# Mutational analysis of a minibinder against a HIT domain-containing protein

The target is a HIT domain-containing protein with the sequence: MTDLPQSPKEAIFYEDEYVYACLALYPLTKGHTVIVWKERISDIHSLSDTEYGHLMHVVDRVRDALLRTLEVEKIYMMYMDEIKHVHWHLVPRYDEEGVNVLLHSPKQASDFSLANVVRGNIVDVDTRG

The starting minibinder has the sequence: SRRYTITDEEVIQLGDYIVVQFDVILTDDDGDESPEDILIVRPEDGDDDDRDYDKFARVVRRD

All structures and binding effects described here are computed predictions, not measurements.

## The binder's strands and an adjoining loop

The first mutant changes V to L at binder position 19. According to the prediction, it binds the target worse than the starting design. V19, on the binder's second strand, rests against target L102, whereas the leucine variant cannot be placed reliably on the target. Leucine is also hydrophobic, so its extra bulk may be the difficulty.

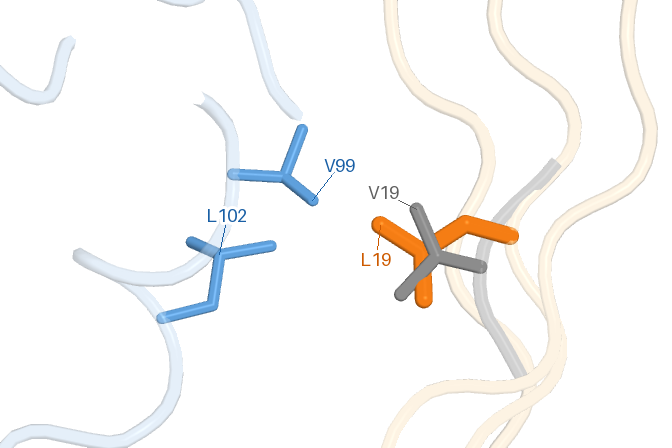
V to L at position 19 near target V99 and L102, with the old side chain in gray, the new one in orange and target residues in blue. Dashes in these pictures mark polar contacts in a single prediction; the discussion ignores those that don't recur across predictions.

The binder bearing D to T at position 30 is predicted to engage the target about as tightly as the starting design. Neither side chain makes a lasting contact from this loop, which is consistent with its charge mattering little. D30 stays.

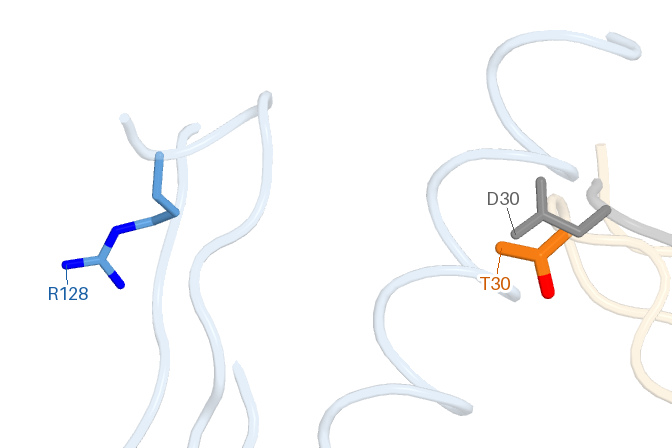
D to T at position 30, shown with target R128.

Changing Q to F at position 21 and L to Y at position 39 strongly disfavors predicted binding. Binder Q21 only grazes target Y76 and V99. L39, on the third strand, nestles among target Y76, M78 and V99 while its backbone hydrogen bonds to that of target M77 and Y79. The mutant yields no dependable model of the complex. Two new aromatic rings may crowd this site, although their effects cannot be separated.

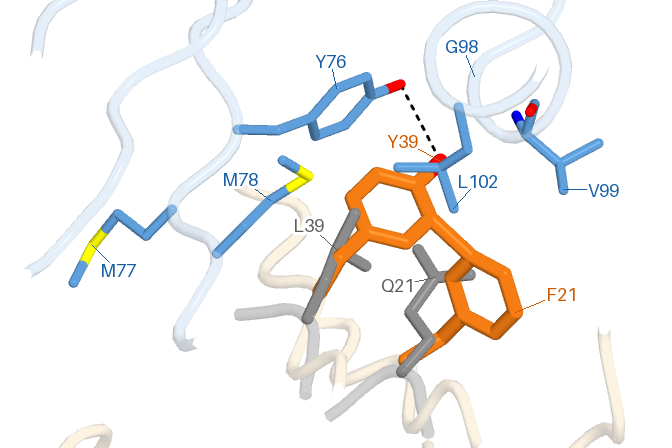
L to Y at position 39 and Q to F at position 21, with target residues including Y76, M78 and V99.

The binder is next altered by D to N at position 29 and L to V at position 39. Its predicted grip is thereby loosened. Binder D29 merely brushes target R128, so suspicion falls on the shorter valine, which may underfill the space between target Y76, M78 and V99. This is tentative, since the mutations come together and the bound arrangement is uncertain.

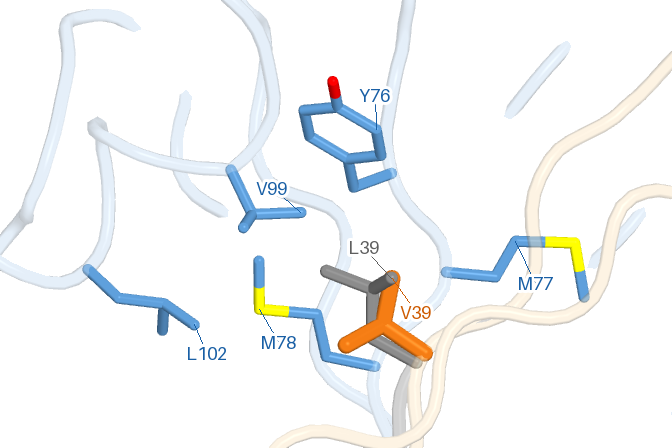
L to V at position 39 among target Y76, M77, M78, V99 and L102.

The variant with I to R at position 12 and E to K at position 36 is predicted to bind much like the starting design, and is not kept. Binder R12 lies against target V99, as the isoleucine does. At position 36, a salt bridge to target R63 gives way to one with target D60, but the lysine sits near the positive R63. Attraction and repulsion may roughly cancel.

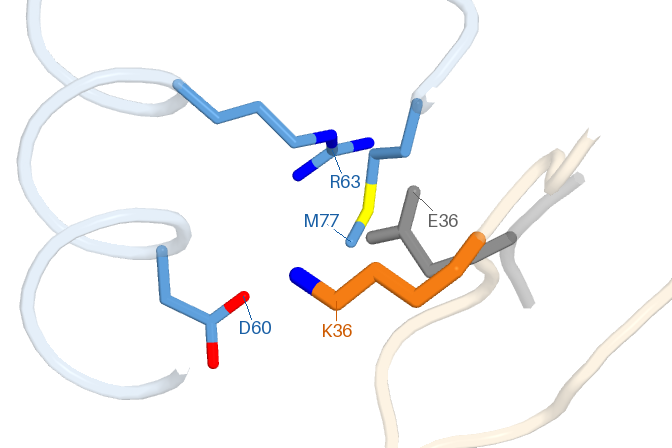
E to K at position 36, shown with target D60, R63 and M77.

The binder bearing E to I at position 36 is expected to engage the target more tightly than the starting design, and becomes the best design so far. I36 still leans on target R63, although the salt bridge is gone and binder Y4 leaves target M77. Isoleucine suits a β-strand and can pack along the aliphatic stem of an arginine, which may be worth more here than the charge pair.

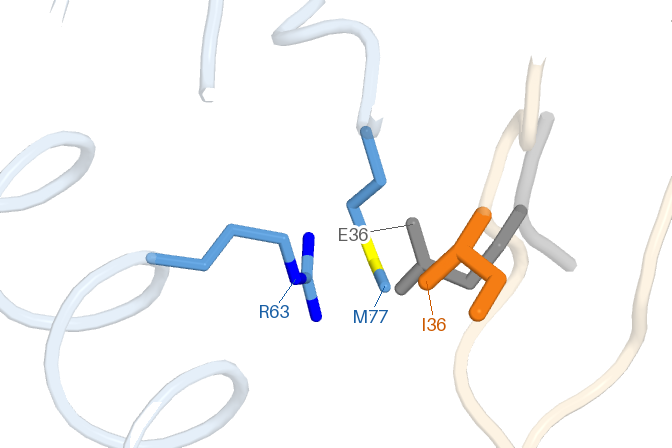
E to I at position 36 beside target R63 and M77.

## The paired strand and its surroundings

Changing I to F at position 40 and V to R at position 59 strongly favors predicted binding, and both are carried forward with I36. Binder I40 scarcely reaches target Y79, whereas F40 lies against both Y79 and W88. On the binder's helix, position 59 gives up packing with target I44 and W88 and a backbone hydrogen bond to target Y52. The arginine instead forms a salt bridge with target D49 and rests on Y52. Both aromatic packing and charge pairing plausibly help, but neither mutation is tested alone.

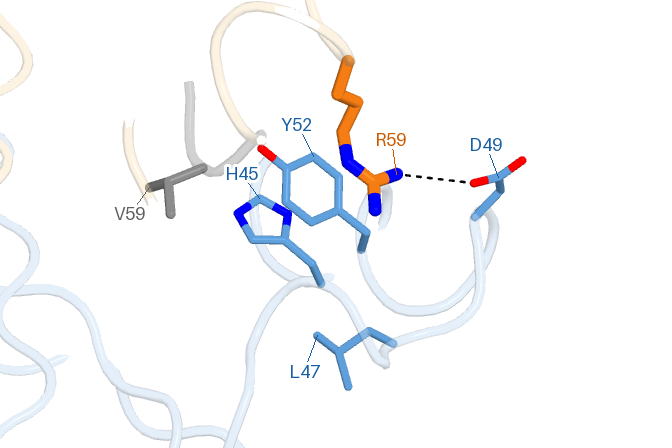
V to R at position 59 near target H45, L47, D49 and Y52, with the old binder superimposed on the new pose.

The binder is then altered by I to Q at position 12 and I to V at position 38. Its modelled grip stays about the same, and neither mutation is retained. Binder Q12 keeps only a glancing contact with target V99, while V38 preserves the packing against target M77 and W88. The smaller strand residue appears adequate in this combination.

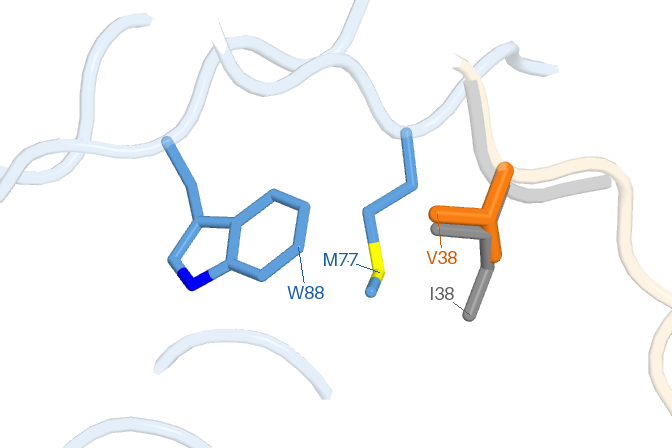
I to V at position 38 beside target M77 and W88.

According to the prediction, pairing I to V at position 38 with K to T at position 55 gives worse binding than the best design so far. V38 again meets target M77 and W88. T55 keeps the lysine's contact with target H45 and adds I44, while binder D52 loses a backbone hydrogen bond to H45. Because V38 is tolerated in the preceding mutant, removing the lysine is the likelier cause.

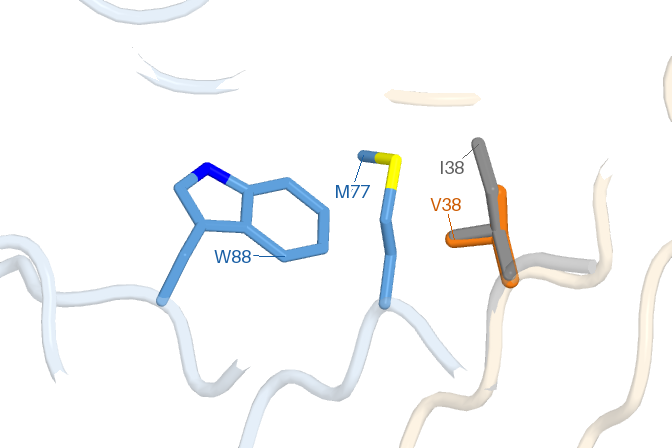
I to V at position 38, shown with target M77 and W88.

The binder bearing L to M at position 39 is predicted to engage the target far less tightly than the best design so far. Methionine retains the packing with target Y76, M78 and V99 and the backbone pairing. Elsewhere, binder Y4 loses target M56 and D60, and binder I12 loses target V99. The flexible, unbranched chain may seat the sheet differently, though its own contacts do not explain so large a loss.

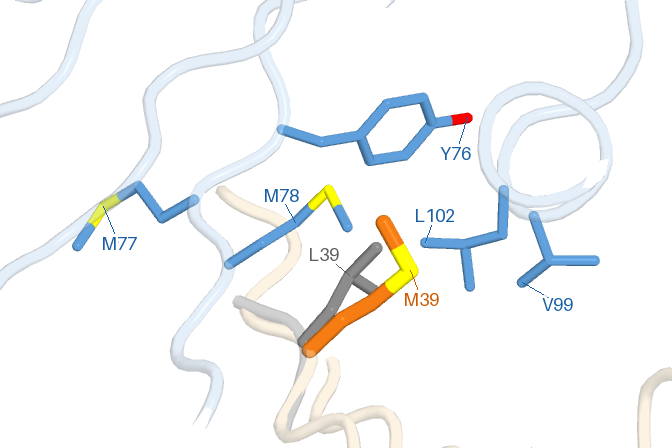
L to M at position 39 among target Y76, M77, M78, V99 and L102.

Changing V to M at position 19 strongly disfavors computed binding. In the best design so far, V19 only skims target V99 and L102. Methionine presses against both, but binder I12 parts from V99 and binder Y4 from target M56. Together with the leucine mutant, this suggests that a larger residue here disturbs the surrounding fit.

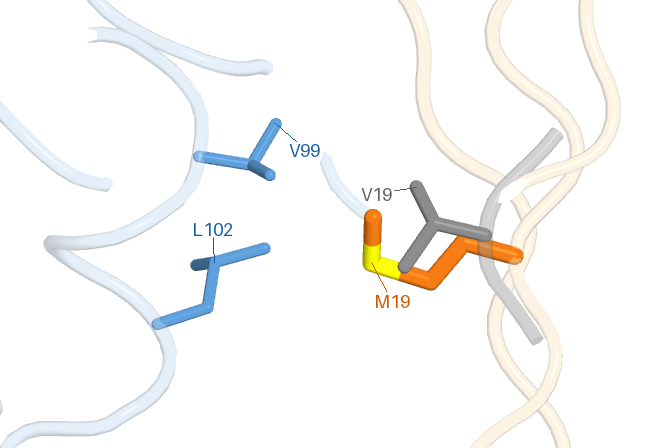
V to M at position 19 beside target V99 and L102.

The binder is altered by S to D at position 34, and its predicted grip is loosened. The serine has no regular partner, whereas the aspartate forms a salt bridge with target R63. Along the same strand, however, binder I36, D37 and F40 lose their packing against target R63, K74 and W88, respectively. These losses may outweigh the salt bridge and the contacts gained elsewhere.

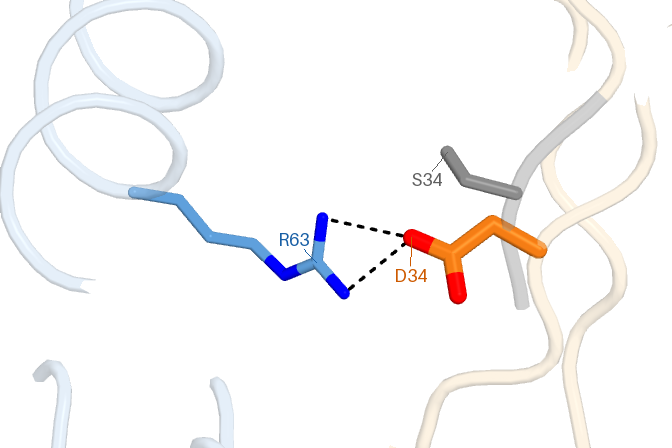
S to D at position 34 beside target R63.

The variant with T to V at position 7 and I to V at position 38 is predicted to bind about as well as the best design so far, and is set aside. Binder position 7 has no persistent target contact with either residue, and V38 still covers target M77 and W88. Valine again seems tolerated there without evident benefit.

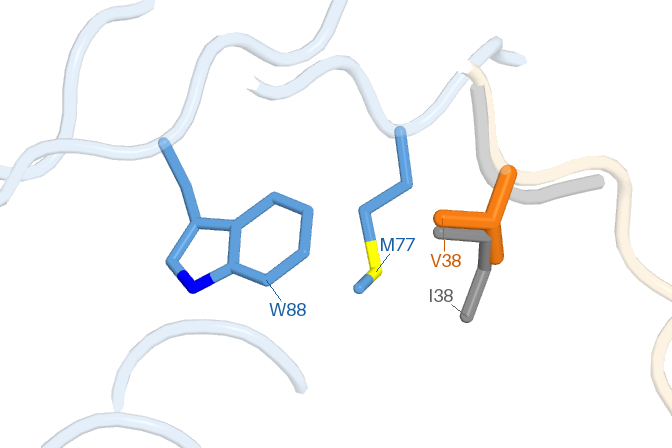
I to V at position 38 near target M77 and W88.

The binder bearing D to I at position 37 is expected to engage the target less tightly than the best design so far. Isoleucine keeps the packing with target K74 and Y76 and the backbone bond to target M77, but cannot form the aspartate's salt bridge with K74. That charge pair therefore appears useful, in contrast to the one given up at neighboring position 36.

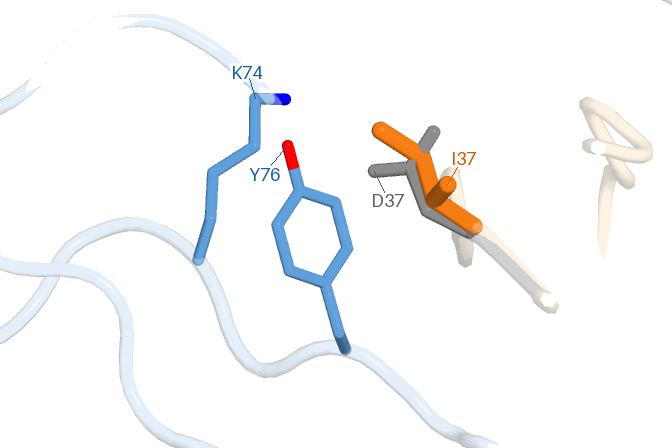
D to I at position 37 beside target K74 and Y76.

## The helix and the neighboring strand

Changing Y to E at position 53 favors predicted binding, and this mutant becomes the best design so far. Neither residue makes a sustained contact with the target from this helix position, and the only new contact is between binder I36 and target M77. The contacts offer no direct explanation, although an indirect effect on the helix or the binder's placement is possible.

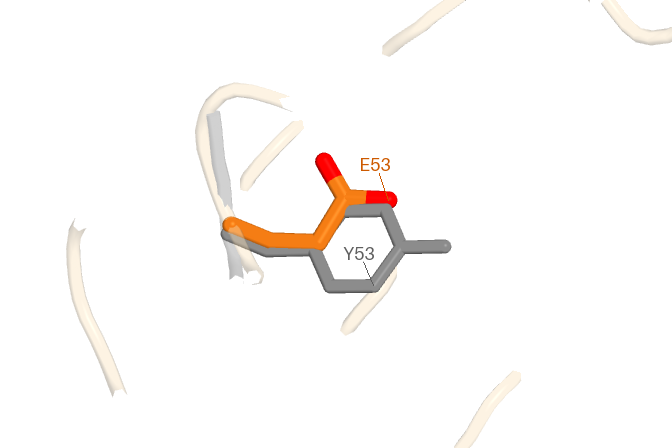
Y to E at position 53, with no target residue near enough to be drawn.

The binder is altered by R to K at position 62. Its computed grip remains much as it was, and R62 is retained. The lysine lacks the arginine's salt bridge to target D49, and binder I36 slips off target M77. Binder R59 also pairs with D49, which may make the second salt bridge dispensable.

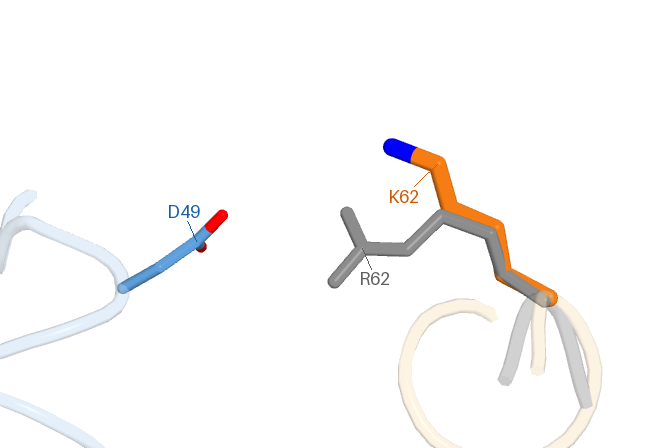
R to K at position 62, shown with target D49.

According to the prediction, the variant with L to R at position 39 and F to S at position 56 binds far worse than the best design so far. No trustworthy bound structure emerges. Arginine would bring a charge into the hydrophobic site formed by target Y76, M78 and V99. Binder F56 has only slight contact with target H45 and Y52, but its loss could also contribute by unsettling the binder's fold.

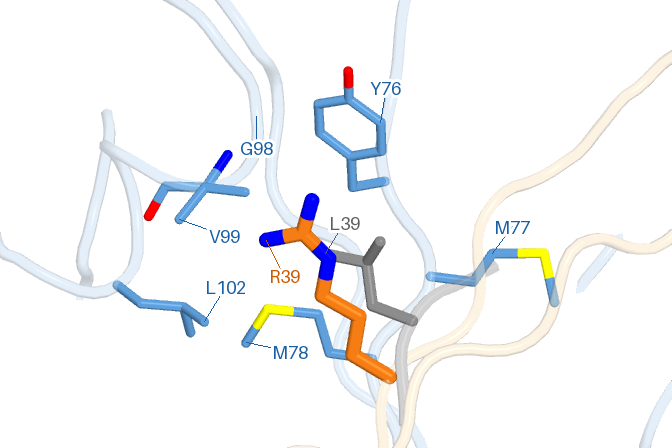
L to R at position 39, with target residues including Y76, M78 and V99.

The binder bearing S to D at position 34 and K to T at position 55 is predicted to engage the target less tightly than the best design so far. D34 again pairs with target R63, but also lies near the negative target D64. T55 stays against target H45 while forfeiting the lysine's salt bridge to target D43. Since D34 is already unfavorable alone, the threonine's share is unclear.

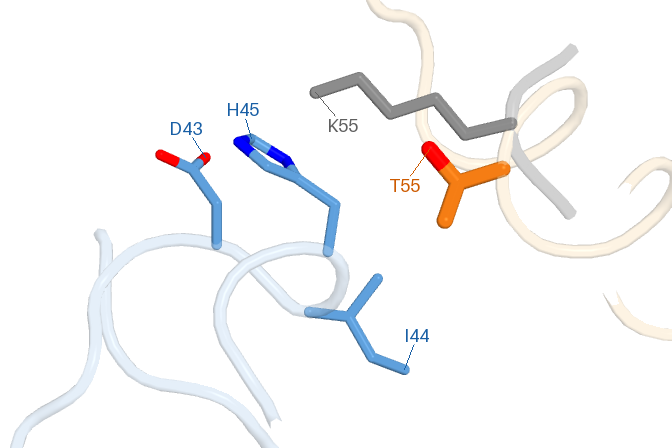
K to T at position 55 near target D43, I44 and H45.

Changing V to M at position 60 disfavors modelled binding. The valine has no stable target contact in the best design so far. Methionine reaches target Y52, but binder Y4 loses target M56, so the longer side chain may gain its contact at the expense of the fit nearby. V60 stays.

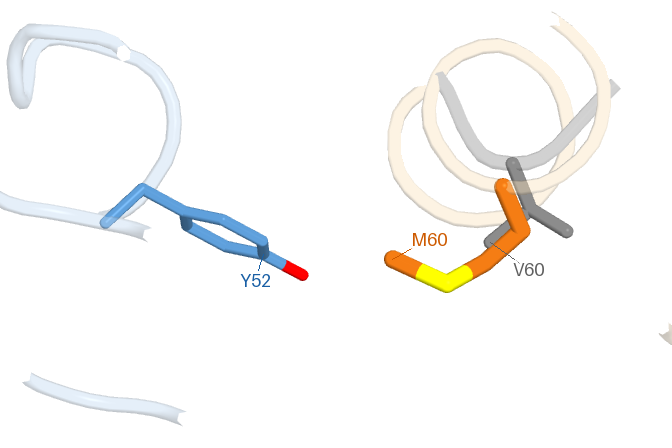
V to M at position 60 beside target Y52.

## The interface as a whole

The best design overall carries E to I at position 36, I to F at position 40, Y to E at position 53 and V to R at position 59. It is predicted to bind far better than the starting design, and its interface is modelled with confidence.

Its sequence is: SRRYTITDEEVIQLGDYIVVQFDVILTDDDGDESPIDILFVRPEDGDDDDRDEDKFARRVRRD

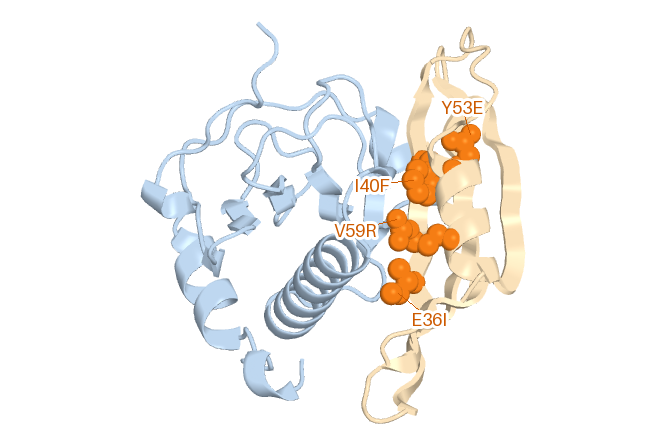
The final complex, with the target in pale blue, the binder in pale orange and side chains that differ from the start as orange spheres.

The predictions favor a binder whose third strand pairs, through the backbones of residues 37, 39 and 41, with target M77 and Y79. Along that strand they favor isoleucine at 36 against target R63, aspartate at 37 opposite target K74, and isoleucine or valine at 38 over target M77 and W88. Leucine appears especially important at 39, among target Y76, M78 and V99, since every mutant replacing it fares worse, even with methionine alone.

The largest predicted gain comes jointly from an aromatic residue at 40, against target Y79 and W88, and an arginine at 59, facing target D49. Elsewhere on the helix, the predictions favor glutamate over tyrosine at 53 and probably lysine at 55 near target D43, and accept either arginine or lysine at 62. They disfavor enlarging the valines at 19 and 60 or placing aspartate at 34. At each of these three positions a mutant gains a local contact yet loses packing elsewhere, so a new contact is best judged by what happens to the whole interface.